Side-chain changes in a nanobody directed at Parabacteroides SecB

The target is the protein-export chaperone SecB from Parabacteroides, and the binder is a 113-residue nanobody.

Target sequence: MGEVKKAKFSFEKYIIEDATIHVSNKKMDKTINFNFELKGLIDKDQKIFELTLETSIKDKAESFLIEISAVATFKYVEDENGDIPMPFLLHNAPAILFPYIRAYIANLSALSGIQTILLPTINMSGLAKELERNIKYKEKKPE

Starting nanobody: QVQLQESGGGLVQPGGSLRLSCAASGTDDDLGLMGWYRQAPGKERELVASIFSSGSADYAESVEGRFTISRDNVKNTLYLQMNSLKPEDTAMYYCRDYWTGSWGQGTQVTVSS

This is the structural model for those sequences.
């Protein structure tokens, strides 16, 4: 293993804020639809990035529905210009969170007595672009 | 590769206003986080304001309340409305795309009587 480099940001924690699964007596369809929504909140004062992942998974027949809301907290180090390391943050934060969510969904589905549902391989470039479109600065509190 | 072209600088009296534009070309995608920086002679380049594609913006304390950053995502154009200009706002103003780290060539703003 090579030298461990100091990361530009660190994963502090995550929470599954909400998780639901609904299962019916319908036969599961081969076609499974995955929907993901990423949102972000930047607190420049504390140098915190809060990543929210909302996901909805169902088959075409609607024999099951899984909905997950997760929030991950990252601390970041400013770049050489004293600013947010935006490309690094947007690409890496989702990549860090996703394995946890994949494992959560796999366990939730399997333990619910249905076929184990695995998140598909995700295009990280597309996720970074979507996240940027849904990211904003945290509003400062009134004095 | 994204190319950034600033315009709208000039000479203005204290208390005056200017509106800067930054046109982006060389990409078919929406741009992400963008910002305006400025550099006065003998000083380091400093962040003035930045804005996400969502319209969420942040400002340096020195310009808050006087400057407004905005963007047109259809035109891929970034704007900076500068009101109540002061001599200390005199600088070369640069547009930046955070995705690529690209800079524009700059547009000069000079505030003097």
């Amino acid at each position: 293993m090579g030298e461990v480099k100091k990361a530009k940001f660190s994963f502090e924690k995550y929470i599954i804020e909400d998780a639901t699964i609904h299962v019916s007596n319908k036969k599961m369809d081969k076609t499974i639809n995955f929907n993901f929504e990423l949102k972000g909140l930047i607190d420049k004062d504390q140098k915190i990035f809060e990543l929210t992942l909302e996901t909805s998974i169902k088959d075409k027949a609607e024999s099951f529905l899984i909905e997950i809301s997760a929030v991950a907290t990252f601390k970041y180090v400013e770049d050489e210009n004293g600013d947010i390391p935006m490309p690094f943050l947007l690409h890496n934060a989702p990549a860090i969170l996703f394995p946890y969510i994949r494992a959560y969904i796999a366990n939730l589905s399997a333990l619910s007595g249905i076929q184990t549902i695995l998140l598909p391989t995700i295009n990280m470039s597309g996720l970074a672009k979507e996240l940027e479109r849904n990211i904003k600065y945290k509003e400062k509190k009134p004095e | 590769q994204v190319q950034l072209q600033e315009s709208g600088g000039g000479l203005v009296q204290p208390g005056g206003s200017l509106r800067l534009s930054c046109a982006a070309s060389g990409t078919d995608d929406d741009l992400g986080l963008m910002g305006w920086y400025r550099q006065a002679p003998g000083k380091e380049r400093e962040l003035v304001a930045s804005i996400f594609s969502s319209g969420s913006a942040d400002y340096a304390e020195s310009v808050e309340g006087r400057f407004t950053i905005s963007r047109d995502n259809v035109k891929n154009t970034l704007y900076l409305q500068m009101n109540s200009l002061k001599p200390e706002d005199t600088a070369m103003y640069y547009c930046r795309d955070y995705w690529t780290g690209s800079w524009g060539q700059g547009t000069q703003v000079t505030v003097s009587s």

The site on the target comprises an acidic loop (D79 to I84), two helical stretches (M86 to H91 and A128 to R133), a strand (I135 to Y137) and the loop residue K44. At the start, the nanobody's CDR2 lies against the strand, CDR3 spans the acidic loop and the helices, and CDR1 meets the helices. Both chains are numbered sequentially, with no antibody numbering scheme.

All structures and binding outcomes here are computed predictions, and none has been measured. Each mutant is made from, and compared with, the best design so far, called the reference.

1. S53A, S54D and D58Q, all in CDR2, bring a large predicted loss. In the reference, S53 hydrogen-bonds to the target's E132, S54 hydrogen-bonds to the backbone of its I135, and D58 forms a salt bridge with its K44. Alanine lacks the hydroxyl, aspartate is a poor hydrogen-bond donor, and glutamine is uncharged. The mutant cannot be placed reliably on the target, so any of these differences may be responsible.

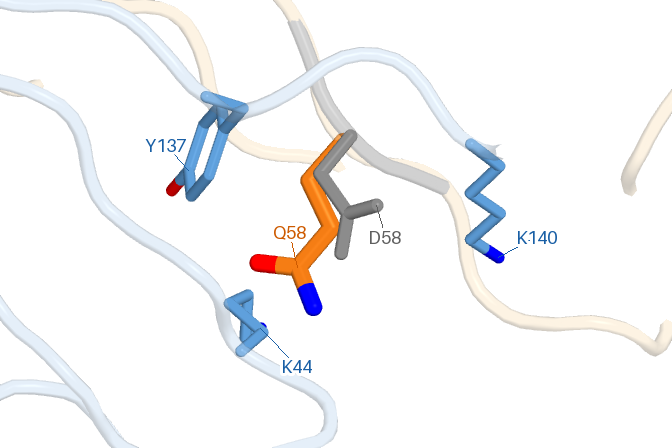
D58Q overlaid on the reference pose, with the old side chain gray, the new one orange, and target residues K44, Y137 and K140 blue. Each close-up shows one of several predicted models, with close polar atoms joined by dashes; some don't hold up in repeat predictions, and the text doesn't count them.

2. Y98R and G101D in CDR3 are predicted to improve binding, and the mutant becomes the reference. Y98 rested against the target's D83 and M86, whereas R98 forms a salt bridge with D83 and a hydrogen bond to the I84 backbone. Framework L47 also gains a backbone hydrogen bond with the target's N81. Position 101 makes no lasting contact before or after. A cation facing an acidic loop is the likelier explanation, although the two changes are not tested separately.

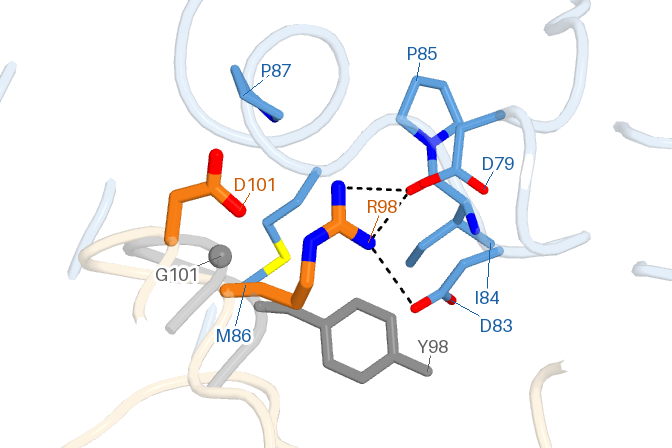
Y98R and G101D, shown with target residues D79, D83, I84 and M86.

3. With D29H, S53L and Y59F, predicted binding is much weaker and no dependable pose emerges. D29 in CDR1 had paired with the target's K129, and histidine gives up the negative charge. Leucine in CDR2 replaces the serine that hydrogen-bonded to the target's E132. Nearby Y59 only grazed the target's K140, making its hydroxyl the least likely cause.

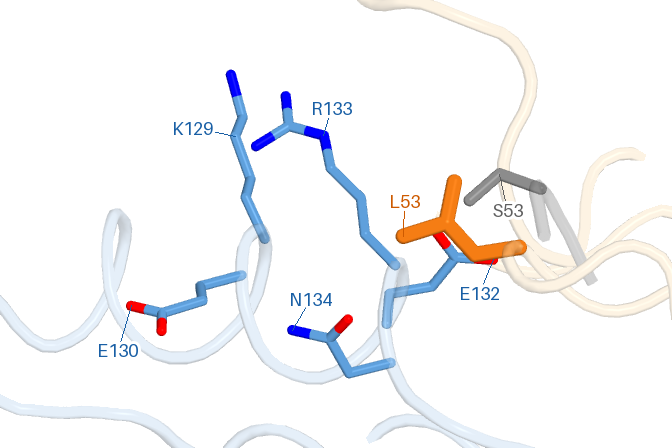
S53L overlaid on the reference pose near target residues K129, E132 and R133.

4. The mutant carrying D29F and F52K underperforms badly in silico, and its placement is uncertain. F52 in CDR2 had covered a largely nonpolar patch including the target's I42, M86, I135 and Y137, where burying a lysine would probably be costly. Phenylalanine at 29 also cannot keep the salt bridge to the target's K129.

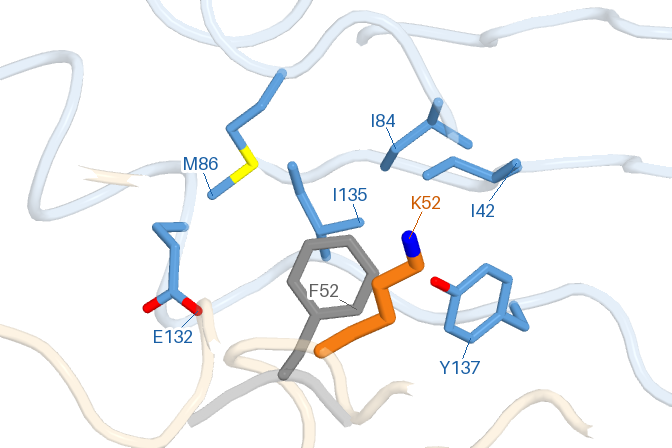
F52K overlaid on the reference pose among target residues I42, M86, I135 and Y137.

5. For G32D, D58H and W99F, the predicted effect is strongly negative. G32 in CDR1 lay just within reach of the target's E132, so aspartate may set like charges together. Histidine at 58 gives up the charge that paired with the target's K44. Phenylalanine shrinks the CDR3 ring that lay against the target's L90, A128, K129 and E132. Without a trustworthy pose, these explanations remain tentative.

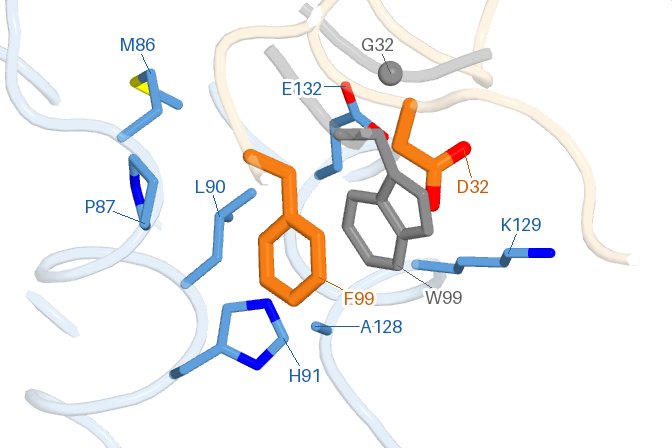
W99F and G32D, shown with target residues L90, A128, K129 and E132.

6. R98F and W99I leave predicted binding about the same, and the reference is kept. F98 lies against the target's D83 and M86 in place of arginine's salt bridge and hydrogen bond, and the bond from framework L47 to the target's N81 disappears. I99 touches the target's M86 instead of the wider helical surface under tryptophan. New nonpolar contact may offset these losses, but the contacts do not clearly explain the tie.

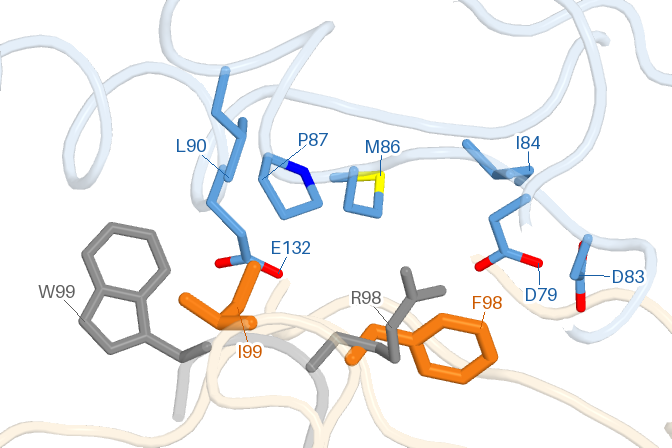
W99I and R98F, shown with target residues D83, M86, L90 and E132.

7. S56T, D58A and R98F are predicted to impair binding severely, leaving no well-defined complex. S56 in CDR2 had touched the target's K136 and hydrogen-bonded to the backbone of its Y137, and threonine adds a branch there. Alanine at 58 removes the partner of the target's K44. Because R98F was tolerated in mutant 6, suspicion falls mainly on the CDR2 changes.

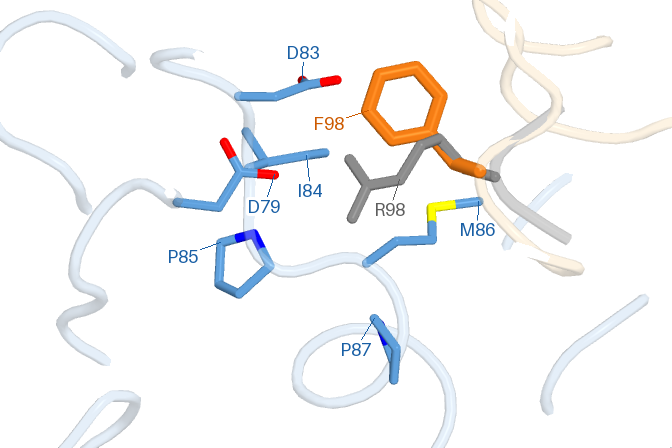
R98F overlaid on the reference pose beside target residues D79, D83 and M86.

8. A large predicted loss follows D29N, L33N and S53V, and the pose is unresolved. Asparagine at 29 keeps the shape of aspartate but loses the charge that paired with the target's K129. At 33 in CDR1, it puts a polar amide where leucine met the target's M86. Valine at 53 has no hydroxyl to offer the target's E132. None of the changes can be singled out.

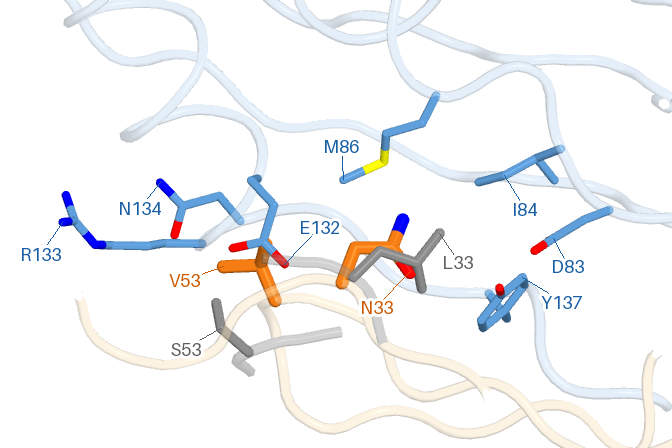
L33N and S53V overlaid on the reference pose near target residues M86, E132 and R133.

9. W99L alone has an essentially neutral predicted effect and is not adopted. Tryptophan lay across the target's L90, A128, K129 and E132, while leucine only brushes L90. The large ring therefore seems to contribute less than its broad footprint suggests, in keeping with mutant 6.

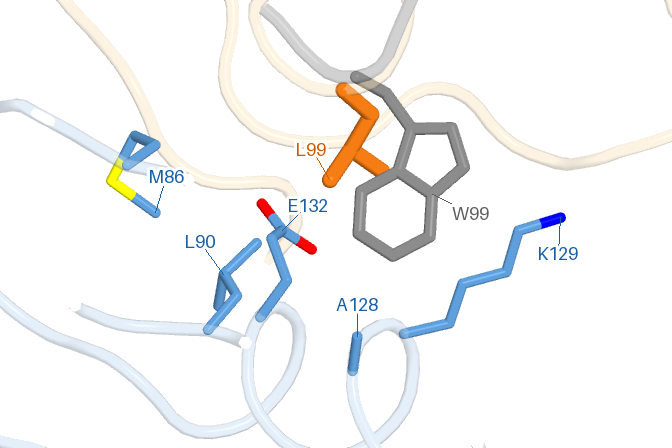
W99L, shown with target residues L90, A128, K129 and E132.

10. F52I outperforms the reference in silico and replaces it. Isoleucine keeps contact with the target's I135 and Y137 but no longer reaches I42, M86 or E132. Its CDR2 neighbours adjust: S50 and S56 lose their hydrogen bonds to the target's Y137, S56 trades contact with K136 for contact with Y137, and S53 meets the target's R133. Framework R45 gains a hydrogen bond to the target's N81. This gain belongs to a single change, perhaps because the smaller, branched side chain lets the nanobody seat more comfortably.

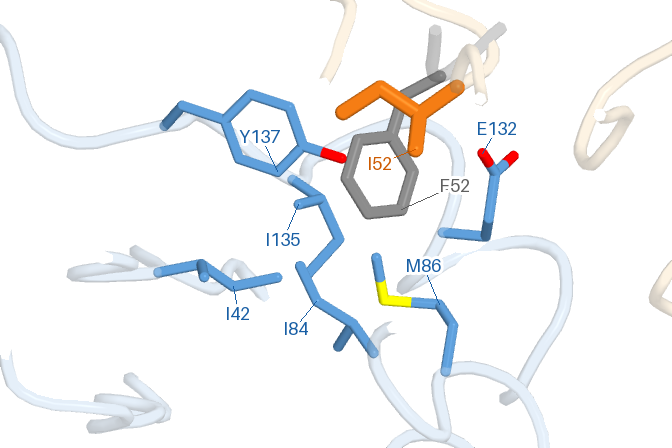
F52I, shown with target residues I42, M86, I135 and Y137.

11. G32S, I52F and S53E make predicted binding far weaker, with no credible placement. Restoring phenylalanine undoes the previous gain, but earlier designs held a pose with it, which points to the other changes. Glutamate at 53 would put a carboxylate where serine hydrogen-bonded to the target's acidic E132. Serine at 32 adds a side chain close to that same residue.

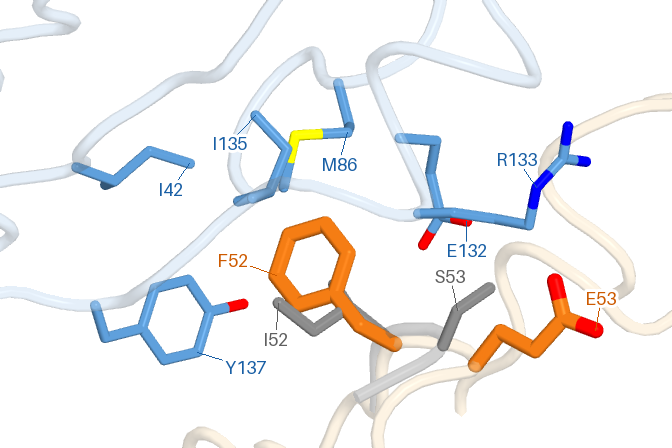
I52F and S53E overlaid on the reference pose near target residues E132, R133, I135 and Y137.

12. The combination G32R, L33Y and S50N falls far short of the reference in silico and yields no reliable complex. G32 sat at the edge of the target's E132, and L33 fitted against its M86, P87 and E132. Enlarging both may crowd CDR1, even though arginine complements glutamate in charge. S50 in CDR2 only skimmed the target's D83, so the effect of asparagine is hard to judge.

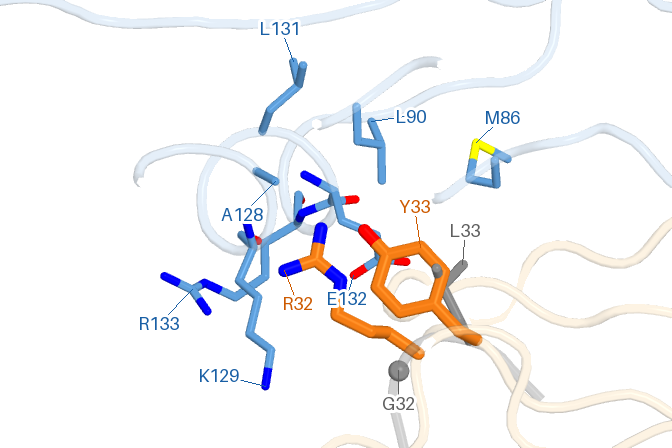
L33Y and G32R overlaid on the reference pose near target residues M86, L90 and E132.

13. D28I, L33A and W99L give a predicted gain, and this mutant is the new reference. A33 gives up leucine's contacts with the target's M86 and P87 but stays against E132 and hydrogen-bonds to it through its own backbone. L99 covers most of tryptophan's footprint and adds a backbone hydrogen bond to the target's H91. In CDR1, D29 switches its salt bridge from the target's K129 to R133, and the D30 backbone bonds to K129. In CDR2, I52 reaches the target's K136, while S53 loses its earlier bonds to E132. Position 28 has no stable contact either way. Smaller side chains may allow a closer approach, but W99L was neutral in an earlier background, so the credit stays with the combination.

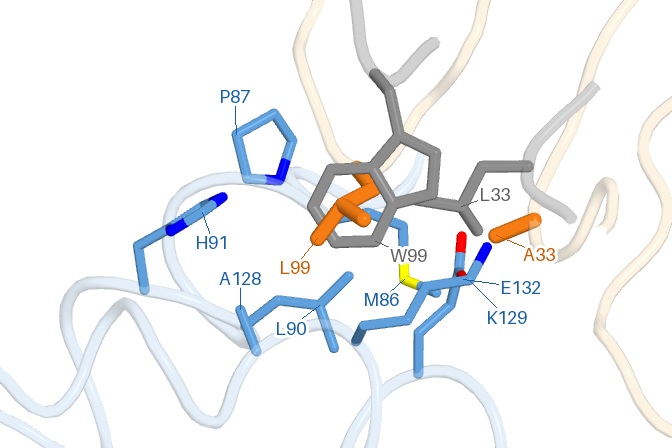
W99L and L33A, shown with target residues M86, L90, H91, K129 and E132.

14. The predicted effect of D30W, I52L and S56L is sharply negative, and the pose becomes indeterminate. D30 bonded to the target's K129 through its backbone, which a bulky tryptophan could displace. Leucine at 52 alters the branching against the target's I135, K136 and Y137, and at 56 it enlarges a small residue touching Y137. Poor steric fit is plausible at any of these positions.

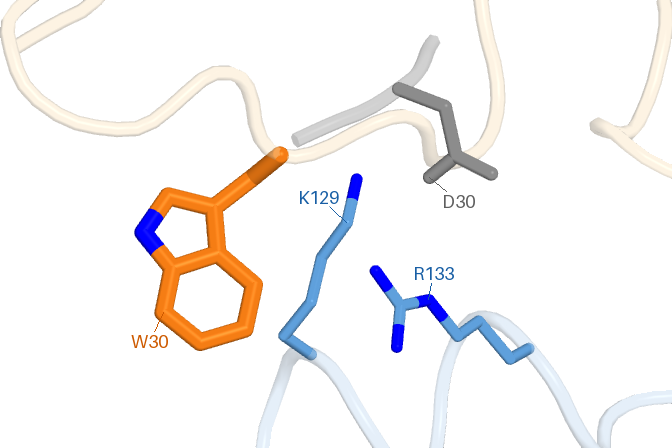
D30W overlaid on the reference pose beside target residues K129 and R133.

15. I28E, D30E and A33L are predicted to impair binding, though a pose persists. L33 regains contact with the target's M86 but lacks alanine's backbone bond to E132, which G32 now makes instead. E30 only grazes the target's K129 and E132, and E28 stays clear of the interface. The D29 salt bridge to the target's R133 and the L99 bond to its H91 are lost, apparently outweighing the relief of a like-charge approach between the nanobody's D97 and the target's E132. The result fits a preference for a small residue at 33, without isolating it.

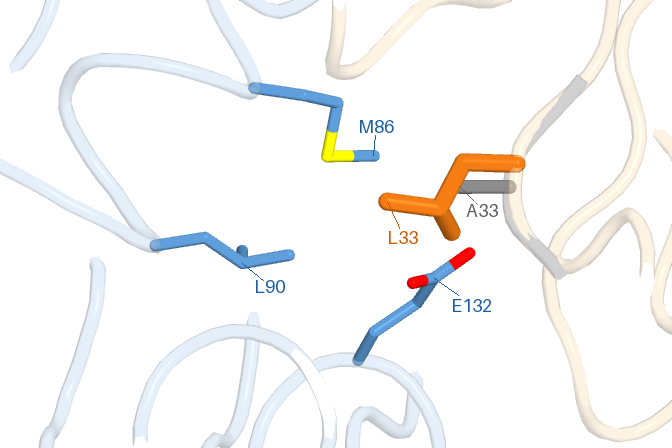
A33L, shown with target residues M86, L90 and E132.

16. S56L and R96Y produce a large predicted loss, with no convincing arrangement of the two proteins. R96 in CDR3 had formed salt bridges with the target's D79 and D83, which tyrosine cannot replace. S56L, next to the target's Y137, also appeared in mutant 14, so either change could be responsible.

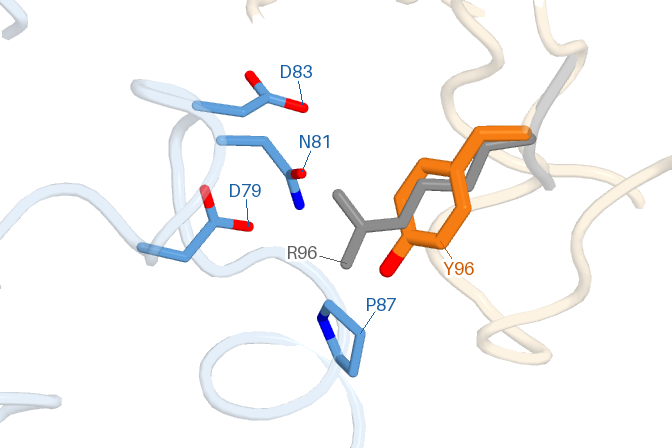
R96Y overlaid on the reference pose beside target residues D79, N81 and D83.

The best design overall is mutant 13, which carries D28I, L33A, F52I, Y98R, W99L and G101D. Its predicted binding is far stronger than that of the starting nanobody, and its interface is modelled with confidence.

Final nanobody: QVQLQESGGGLVQPGGSLRLSCAASGTIDDLGAMGWYRQAPGKERELVASIISSGSADYAESVEGRFTISRDNVKNTLYLQMNSLKPEDTAMYYCRDRLTDSWGQGTQVTVSS

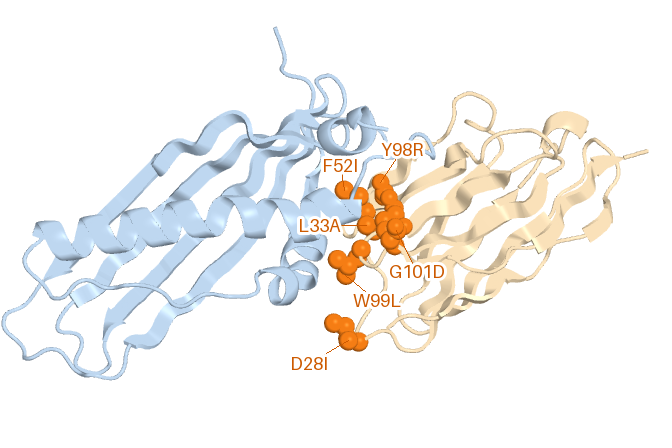
The final complex, with the target pale blue, the nanobody pale orange, and side chains that differ from the start as orange spheres.

Against this target, the predictions favor positive charge facing the acidic loop. The nanobody's R96 pairs with the target's D79 and D83, and R98 also pairs with D83, although phenylalanine can be tolerated at 98. Framework Y37, R45, L47 and W103 support this side at the target's N81 and D83. Elsewhere they favor aspartates at 29 and 58, opposite the target's R133 and K44.

The nonpolar contacts appear to need only modest side chains: isoleucine at 52 on the target's strand, alanine at 33 against its E132, and leucine at 99 across its helices. Of these, only F52I gives a predicted gain when tested alone. Small residues also seem suitable at the tight spots, with glycine at 32 and serines at 53 and 56.

The predictions argue against removing the charge at 29, 58 or 96, replacing S53, placing lysine at 52, or adding bulk at 30, 32, 33 or 56. Each of these cautions comes from mutants with several changes, so it marks a risk whose individual size is unknown.